The target was a PAS domain-containing protein from Limimaricola, possibly a single domain of it.

Target sequence: MTMRNEQSRTASDAASRIAQFETYWRGLVRHGRPPARGRIEPGRIGDALPGAFVIDRVAPGQARLRIAGQSLCDLAGGEARGLPLSRLFTARAQARLADLLEHGFGAKVPLQARLQVQGRAAGWLLLLPLRPEPGAAPQMIGALLHDLLPGRARRFGFAGPVRIGAPTAPAHAPTPRLRLVVDNDPPQPVA

Starting minibinder sequence: PPSPEQRRRDLRKTRAYMRALRELRELRDRQGRLTPAEQRRYSHADYMVWVLAIEHPDWSFID

Co-folded model of the target and the binder:
Amino acid sequence: MTMRNEQSRTASDAASRIAQFETYWRGLVRHGRPPARGRIEPGRIGDALPGAFVIDRVAPGQARLRIAGQSLCDLAGGEARGLPLSRLFTARAQARLADLLEHGFGAKVPLQARLQVQGRAAGWLLLLPLRPEPGAAPQMIGALLHDLLPGRARRFGFAGPVRIGAPTAPAHAPTPRLRLVVDNDPPQPVA
Amino acid sequence: PPSPEQRRRDLRKTRAYMRALRELRELRDRQGRLTPAEQRRYSHADYMVWVLAIEHPDWSFID
Repeated sequence: MTMRNEQSRTASDAASRIAQFETYWRGLVRHGRPPARGRIEPGRIGDALPGAFVIDRVAPGQARLRIAGQSLCDLAGGEARGLPLSRLFTARAQARLADLLEHGFGAKVPLQARLQVQGRAAGWLLLLPLRPEPGAAPQMIGALLHDLLPGRARRFGFAGPVRIGAPTAPAHAPTPRLRLVVDNDPPQPVA
Repeated sequence: PPSPEQRRRDLRKTRAYMRALRELRELRDRQGRLTPAEQRRYSHADYMVWVLAIEHPDWSFID
């Protein structure tokens, strides 16, 4: 339990950690393709690591945690590995979460969403595609960062628009959909 | 097949992974009451699980 006023710093710190993690991931994209899982160095994830995870797609709209930082275990009330990612979300959020997962896995684009608990903004979800391995389920690496006090299981809802980044967009990306924010372009793809 | 040197490295990594998991389980029970040194151990163990699990996809199912 921190003695500091975490609310005055949490949005800035969490948003900065999310942006730094996404920037790191973008630096690993080559020729428009997401990085292989083995290219990820956990030390470069930095202060986001306790909320970081790797998920497998196990069915349409469904993903399970394969690596889960200890903040996720706290949210789950125990070991989070093997649990569906949906376990951290409210029943009302399930359909939107499923759509986000399918979009991230299918289009191989990064996704960022603001989260809420009981109507109050309370965290961020980041989903970053990984290069598929032959014969294996598609994977994403990501983070769920929040400013909730430790030691209580929580379920999140969504608190606003989803930002969708493009892994390969040229310098002048096409006009995005109303809710889409396009980040800096990665290097061009290799054939 | 892996060399004897590779097998020794893999055994050391497996032991480190299991040690980190035990450390996390032990310290999680006292979350909120950890000393600064214990908090550093907790964070280090979390990091080690990450490093070893990302290199070894099949270890994600080891408990």

Nothing was measured at the bench; all structures and effects on binding here were computed.

The first trial was W50Y. In the binder's second helix, W50 lay against the target's P42, L49, A52, F53, V54, I67 and I141 and hydrogen-bonded to the L49 backbone. The variant's affinity was estimated to be lower than that of the starting design, which remained the incumbent. It could not be placed reliably on the target. Tyrosine, smaller and tipped with a hydroxyl, probably covered this hydrophobic patch less well.

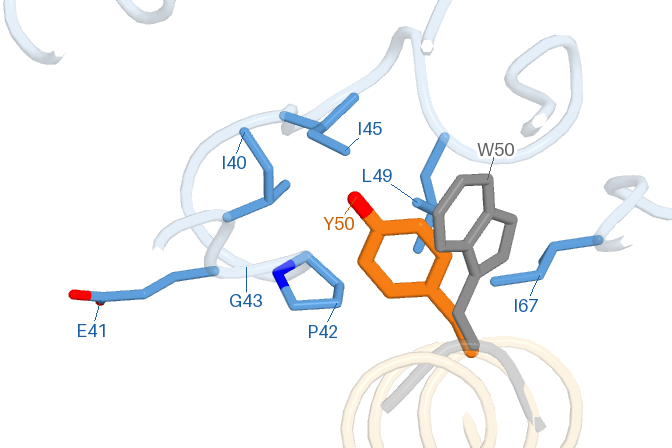
W50Y laid onto the earlier pose near the target's P42, L49 and I67, with the old side chain gray, the new one orange and target residues blue. Dashes in these pictures mark polar contacts in a single prediction; only those that persist from model to model count as bonds in the text.

D46K reversed a charge on the same helix, where D46 touched the target's Q70 and hydrogen-bonded to its backbone. The mutation was predicted to reduce binding and was dropped. The binding mode became uncertain, perhaps because lysine cannot accept a hydrogen bond as a carboxylate can.

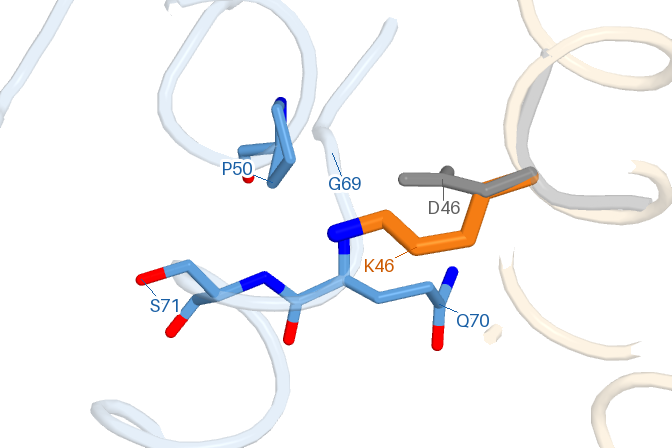
D46K laid onto the earlier pose beside the target's P50, G69 and Q70.

P57Y replaced a proline in the binder's third helix that rested on the target's R37. The variant was expected to be less able to bind, and proline stayed. No dependable pose emerged, but proline's compact ring or its restraint on the backbone may have mattered.

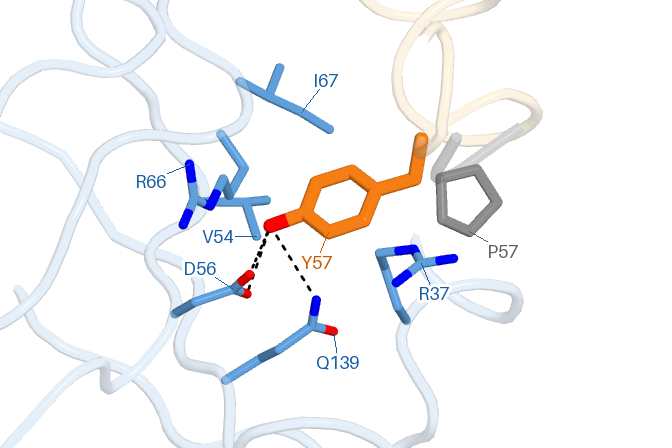
P57Y with the target's R37, R66 and I67.

R28W, in the first helix, removed an arginine that hydrogen-bonded to the target's Q70. Relative to the incumbent, computed affinity fell sharply, and the mutation was discarded. The model no longer settled on a convincing complex. A rigid indole was presumably a poor substitute for a flexible, charged hydrogen-bond donor.

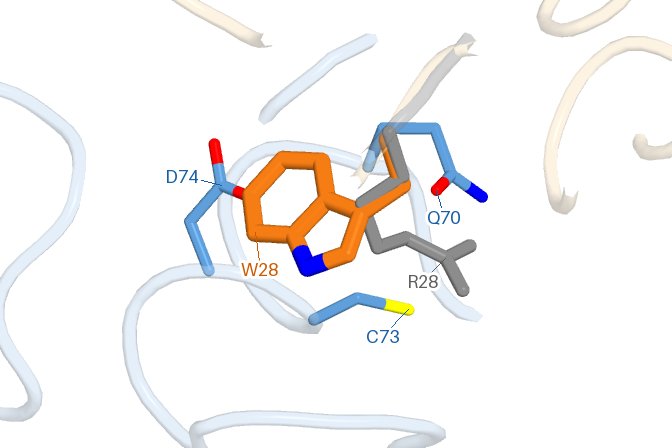
R28W laid onto the earlier pose near the target's Q70, C73 and D74.

D46E lengthened by one methylene the acidic side chain that met the target's Q70. This variant's affinity was estimated to be far higher, and it became the incumbent. E46 kept both contacts with Q70 and also reached the target's P50. Elsewhere, the binder's Y17 lost its hydrogen bond to the target's R81, and Y47 and W50 lost, respectively, packing and a backbone hydrogen bond with the target's L49. Since lysine had offered length without benefit, the likely advantage was extra reach combined with a carboxylate.

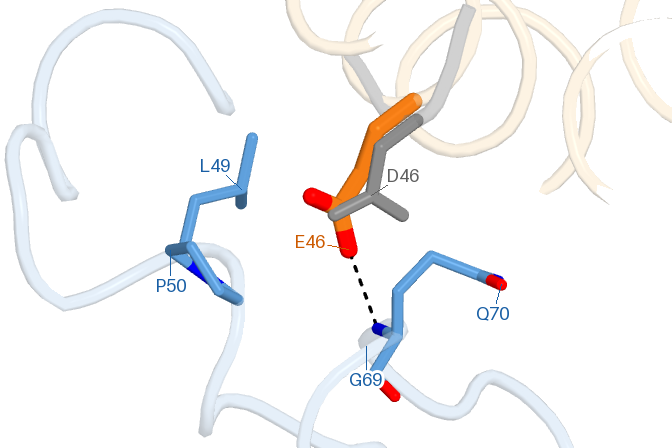
D46E with the target's L49, P50, G69 and Q70.

W50F put a smaller ring in place of the tryptophan, which still lay on the target's P42, L49, A52, F53, V54 and I67. In the model this greatly reduced binding, so W50 was retained. As with tyrosine, the pose was unreliable. Phenylalanine has no hydroxyl to blame, which suggested that the patch needed the breadth of the indole.

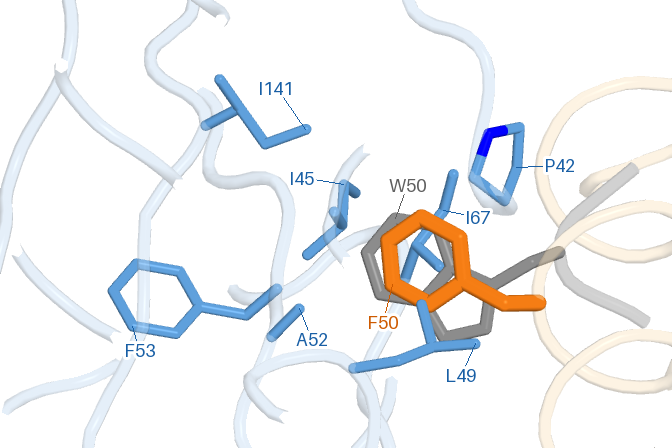
W50F among the target's P42, L49, A52, F53 and I67.

T14Y changed a first-helix residue that had no persistent contact with the target. The variant was predicted to be better able to bind and took over as incumbent. Y14 made no lasting contact either, so the interface did not explain the gain.

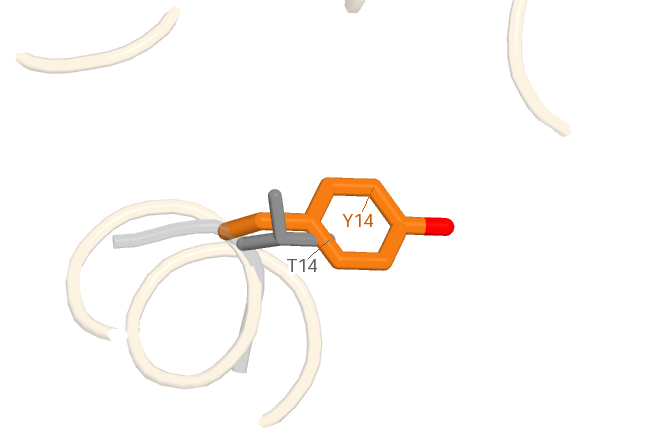
T14Y, with no target residue near enough to be drawn.

R28F returned to the binder's R28, which now touched the target's C73 as well as hydrogen-bonding to Q70. Against the incumbent, predicted affinity decreased steeply, and arginine stayed. Again there was no trustworthy pose. Two aromatics had now fared badly here, pointing to a need for arginine's charge or hydrogen bonding.

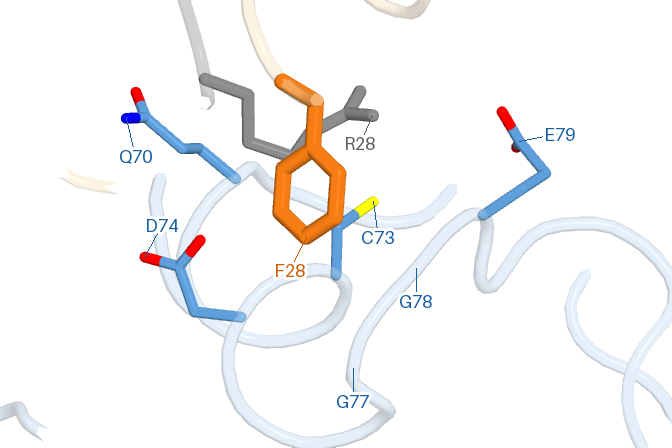
R28F near the target's Q70, C73 and D74.

F61E, in the third helix, exchanged a ring lying against the target's R66 for an acid. The variant's affinity was estimated to exceed the incumbent's, and the mutation was carried forward. E61 only grazed the target's R66 and R81, but the binder's first helix changed its contacts. R28 left the target's Q70 and C73 for a salt bridge with D74, while L21 replaced L24 against Q70 and R25 hydrogen-bonded to it. The gain may have come from this rearrangement, or from a negative charge near two target arginines.

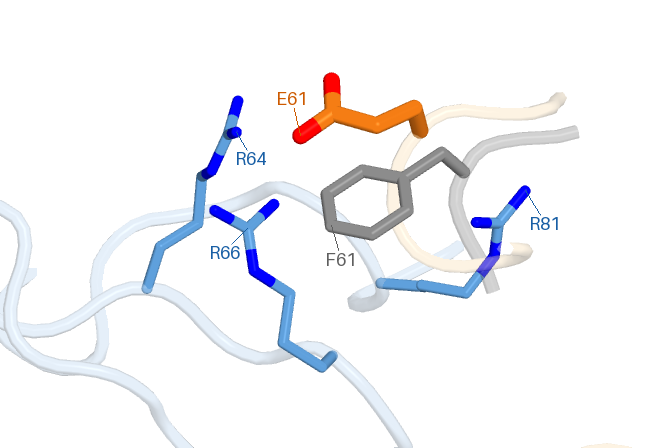
F61E with the target's R64, R66 and R81.

E61H then replaced that loosely engaged glutamate with a largely neutral ring. It was computed to weaken binding, and E61 remained. H61 both hydrogen-bonded to the target's R66 and packed against it, yet the first helix largely reverted. The binder's L24 and R28 returned to Q70, L21 moved to the target's R81, and the R25 hydrogen bond and the D74 salt bridge disappeared. As with phenylalanine, touching R66 seemed to be worth less than the charge or the arrangement that came with glutamate.

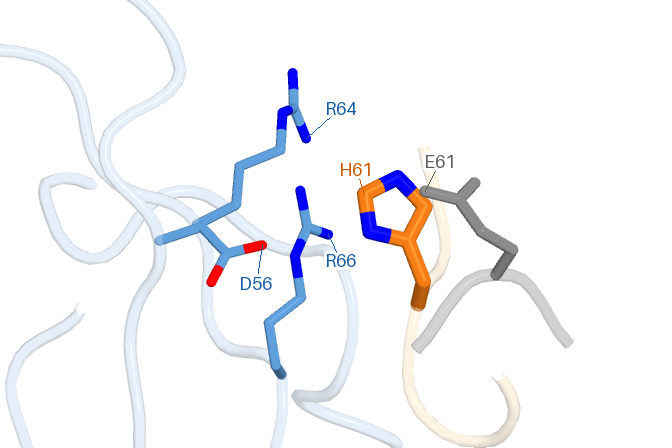
E61H with the target's D56, R64 and R66.

L21E introduced an acid where a first-helix leucine leaned on the target's Q70. The variant was expected to bind less well and was set aside. E21 formed a salt bridge with the target's R81 but also sat close to its like-charged E79. The binder's Y17 regained its bond to R81, and L24 and R28 went back to Q70. Lost were the R25 hydrogen bond, the D74 salt bridge and the backbone bond from the binder's A53 to the target's R37. Repulsion and these losses probably outweighed the new ion pair.

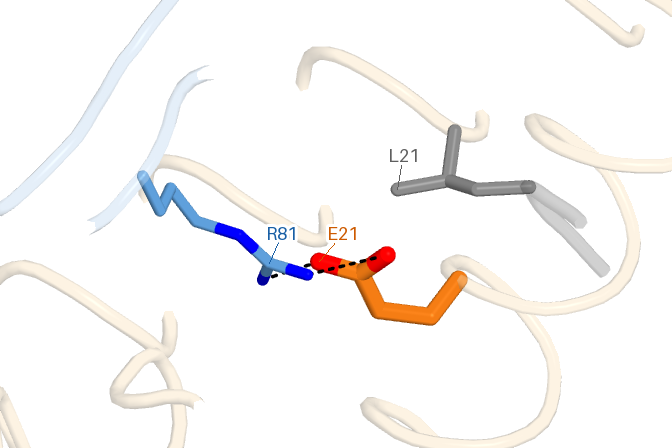
L21E beside the target's R81, with the old binder laid onto the new pose.

M18K placed a positive charge on the first helix, where methionine just brushed the target's E79. Predicted affinity was roughly maintained, and the incumbent stood. K18 paired with E79 but also approached the target's R81, so attraction and repulsion may have cancelled.

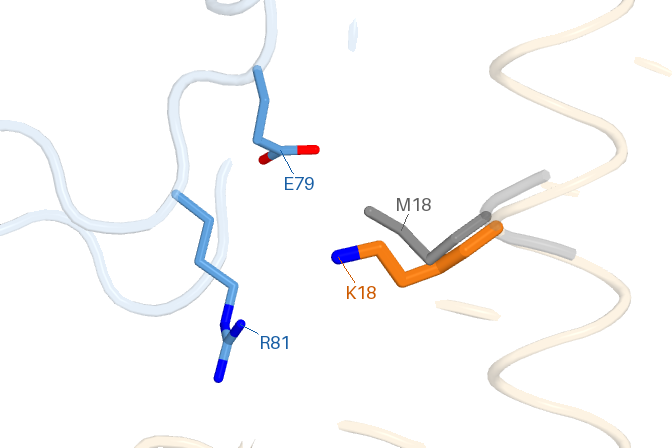
M18K with the target's E79 and R81.

P57M put a flexible side chain in place of the proline, by now only in marginal contact with the target's R37. Affinity was estimated to be below the incumbent's, and the mutation was not kept. M57 lay against the target's R37, R66 and I67 and made a backbone hydrogen bond to R66. However, the binder's L21 and R25 let go of Q70, L24 returned to it, and R28 gave up D74 for Q70 and C73. Together with the tyrosine result, this suggested that the shape proline imposed mattered more than added contact.

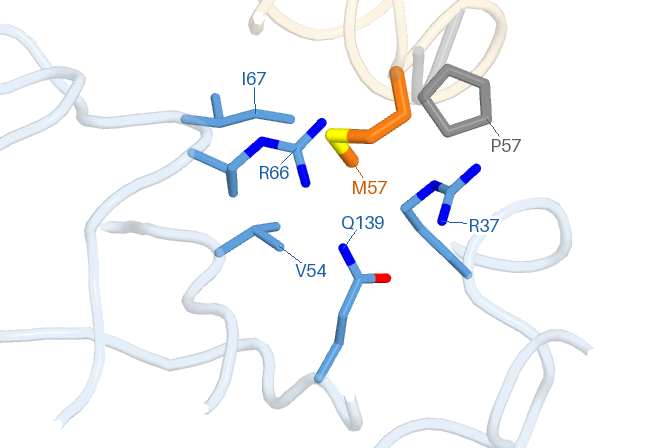
P57M with the target's R37, R66 and I67.

M18R revisited the methionine at the edge of the target's E79. This mutation was predicted to boost binding, and the variant became the incumbent. R18 made no salt bridge with E79 and sat near the target's like-charged R81, while the binder's P57 settled back against the target's R37. These contacts hardly explained the gain, and the lysine result argued against positive charge alone.

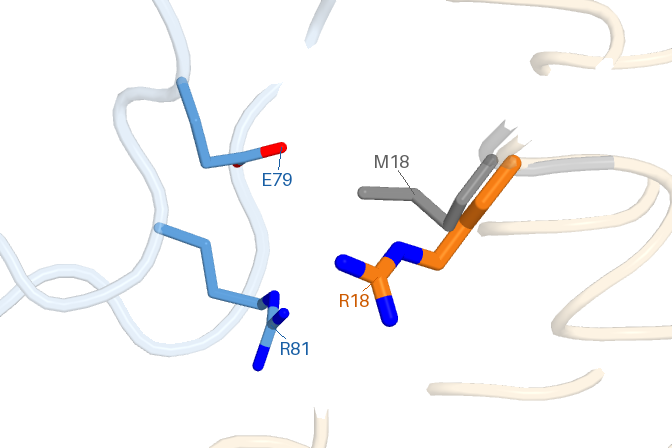
M18R with the target's E79 and R81.

S3T added a methyl group in the binder's N-terminal loop, where serine had no stable contact with the target. The variant was expected to be about as able to bind as the incumbent and was not adopted. T3 likewise stayed clear of the interface.

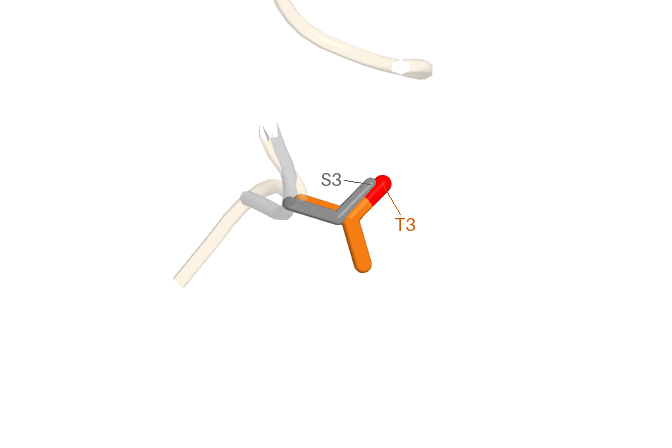
S3T, with no target residue within drawing range.

R30A shortened a first-helix arginine that had no lasting partner on the target. Computed affinity was essentially unchanged, and the incumbent was kept. A30 found no partner either, consistent with a side chain that contributed little to binding.

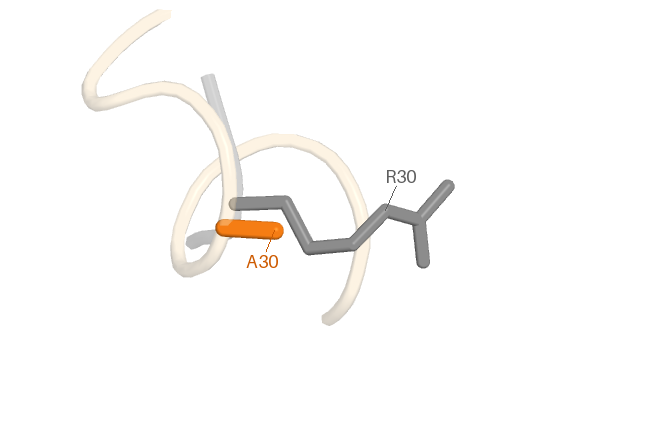
R30A, with no target residue close enough to show.

The best design overall carried T14Y, M18R, D46E and F61E. It was predicted to bind far better than the starting design, with a confidently modelled interface.

Final sequence: PPSPEQRRRDLRKYRAYRRALRELRELRDRQGRLTPAEQRRYSHAEYMVWVLAIEHPDWSEID

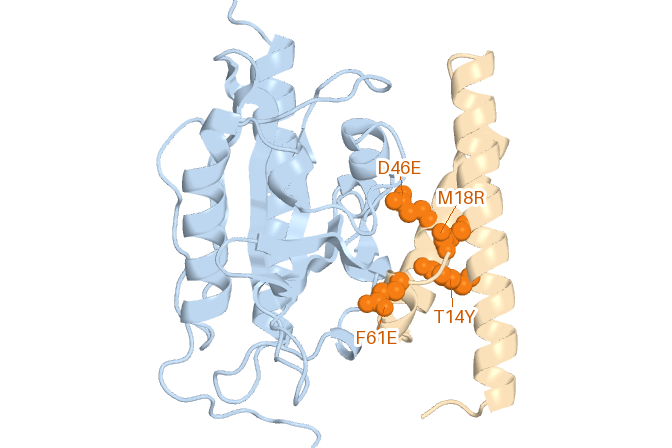
The final complex, with the target pale blue, the binder pale orange and the side chains that differ from the start as orange spheres.

The predictions favored tryptophan at binder position 50, spread over the target's hydrophobic patch from P42 and L49 to I67 and flanked by the binder's Y47, V51, A53 and I54. Around the target's Q70 they favored glutamate at 46, long enough to reach P50, with Y42 and L21 alongside. They also preferred arginine at 28, paired with the target's D74, proline at 57 against its R37, and an acid at 61 near its R66 and R81. The backbone of the binder's W59, S60 and I62 held R81 in the final model. Tyrosine at 14 and arginine at 18 were favored for unclear reasons.

The predictions disfavored smaller rings at 50, aromatics at 28, lysine at 46, bulkier residues at 57, histidine or phenylalanine at 61, and an acid at 21 beside the target's E79. New local contacts did not pay off in the models when the salt bridge to D74 was lost along the way.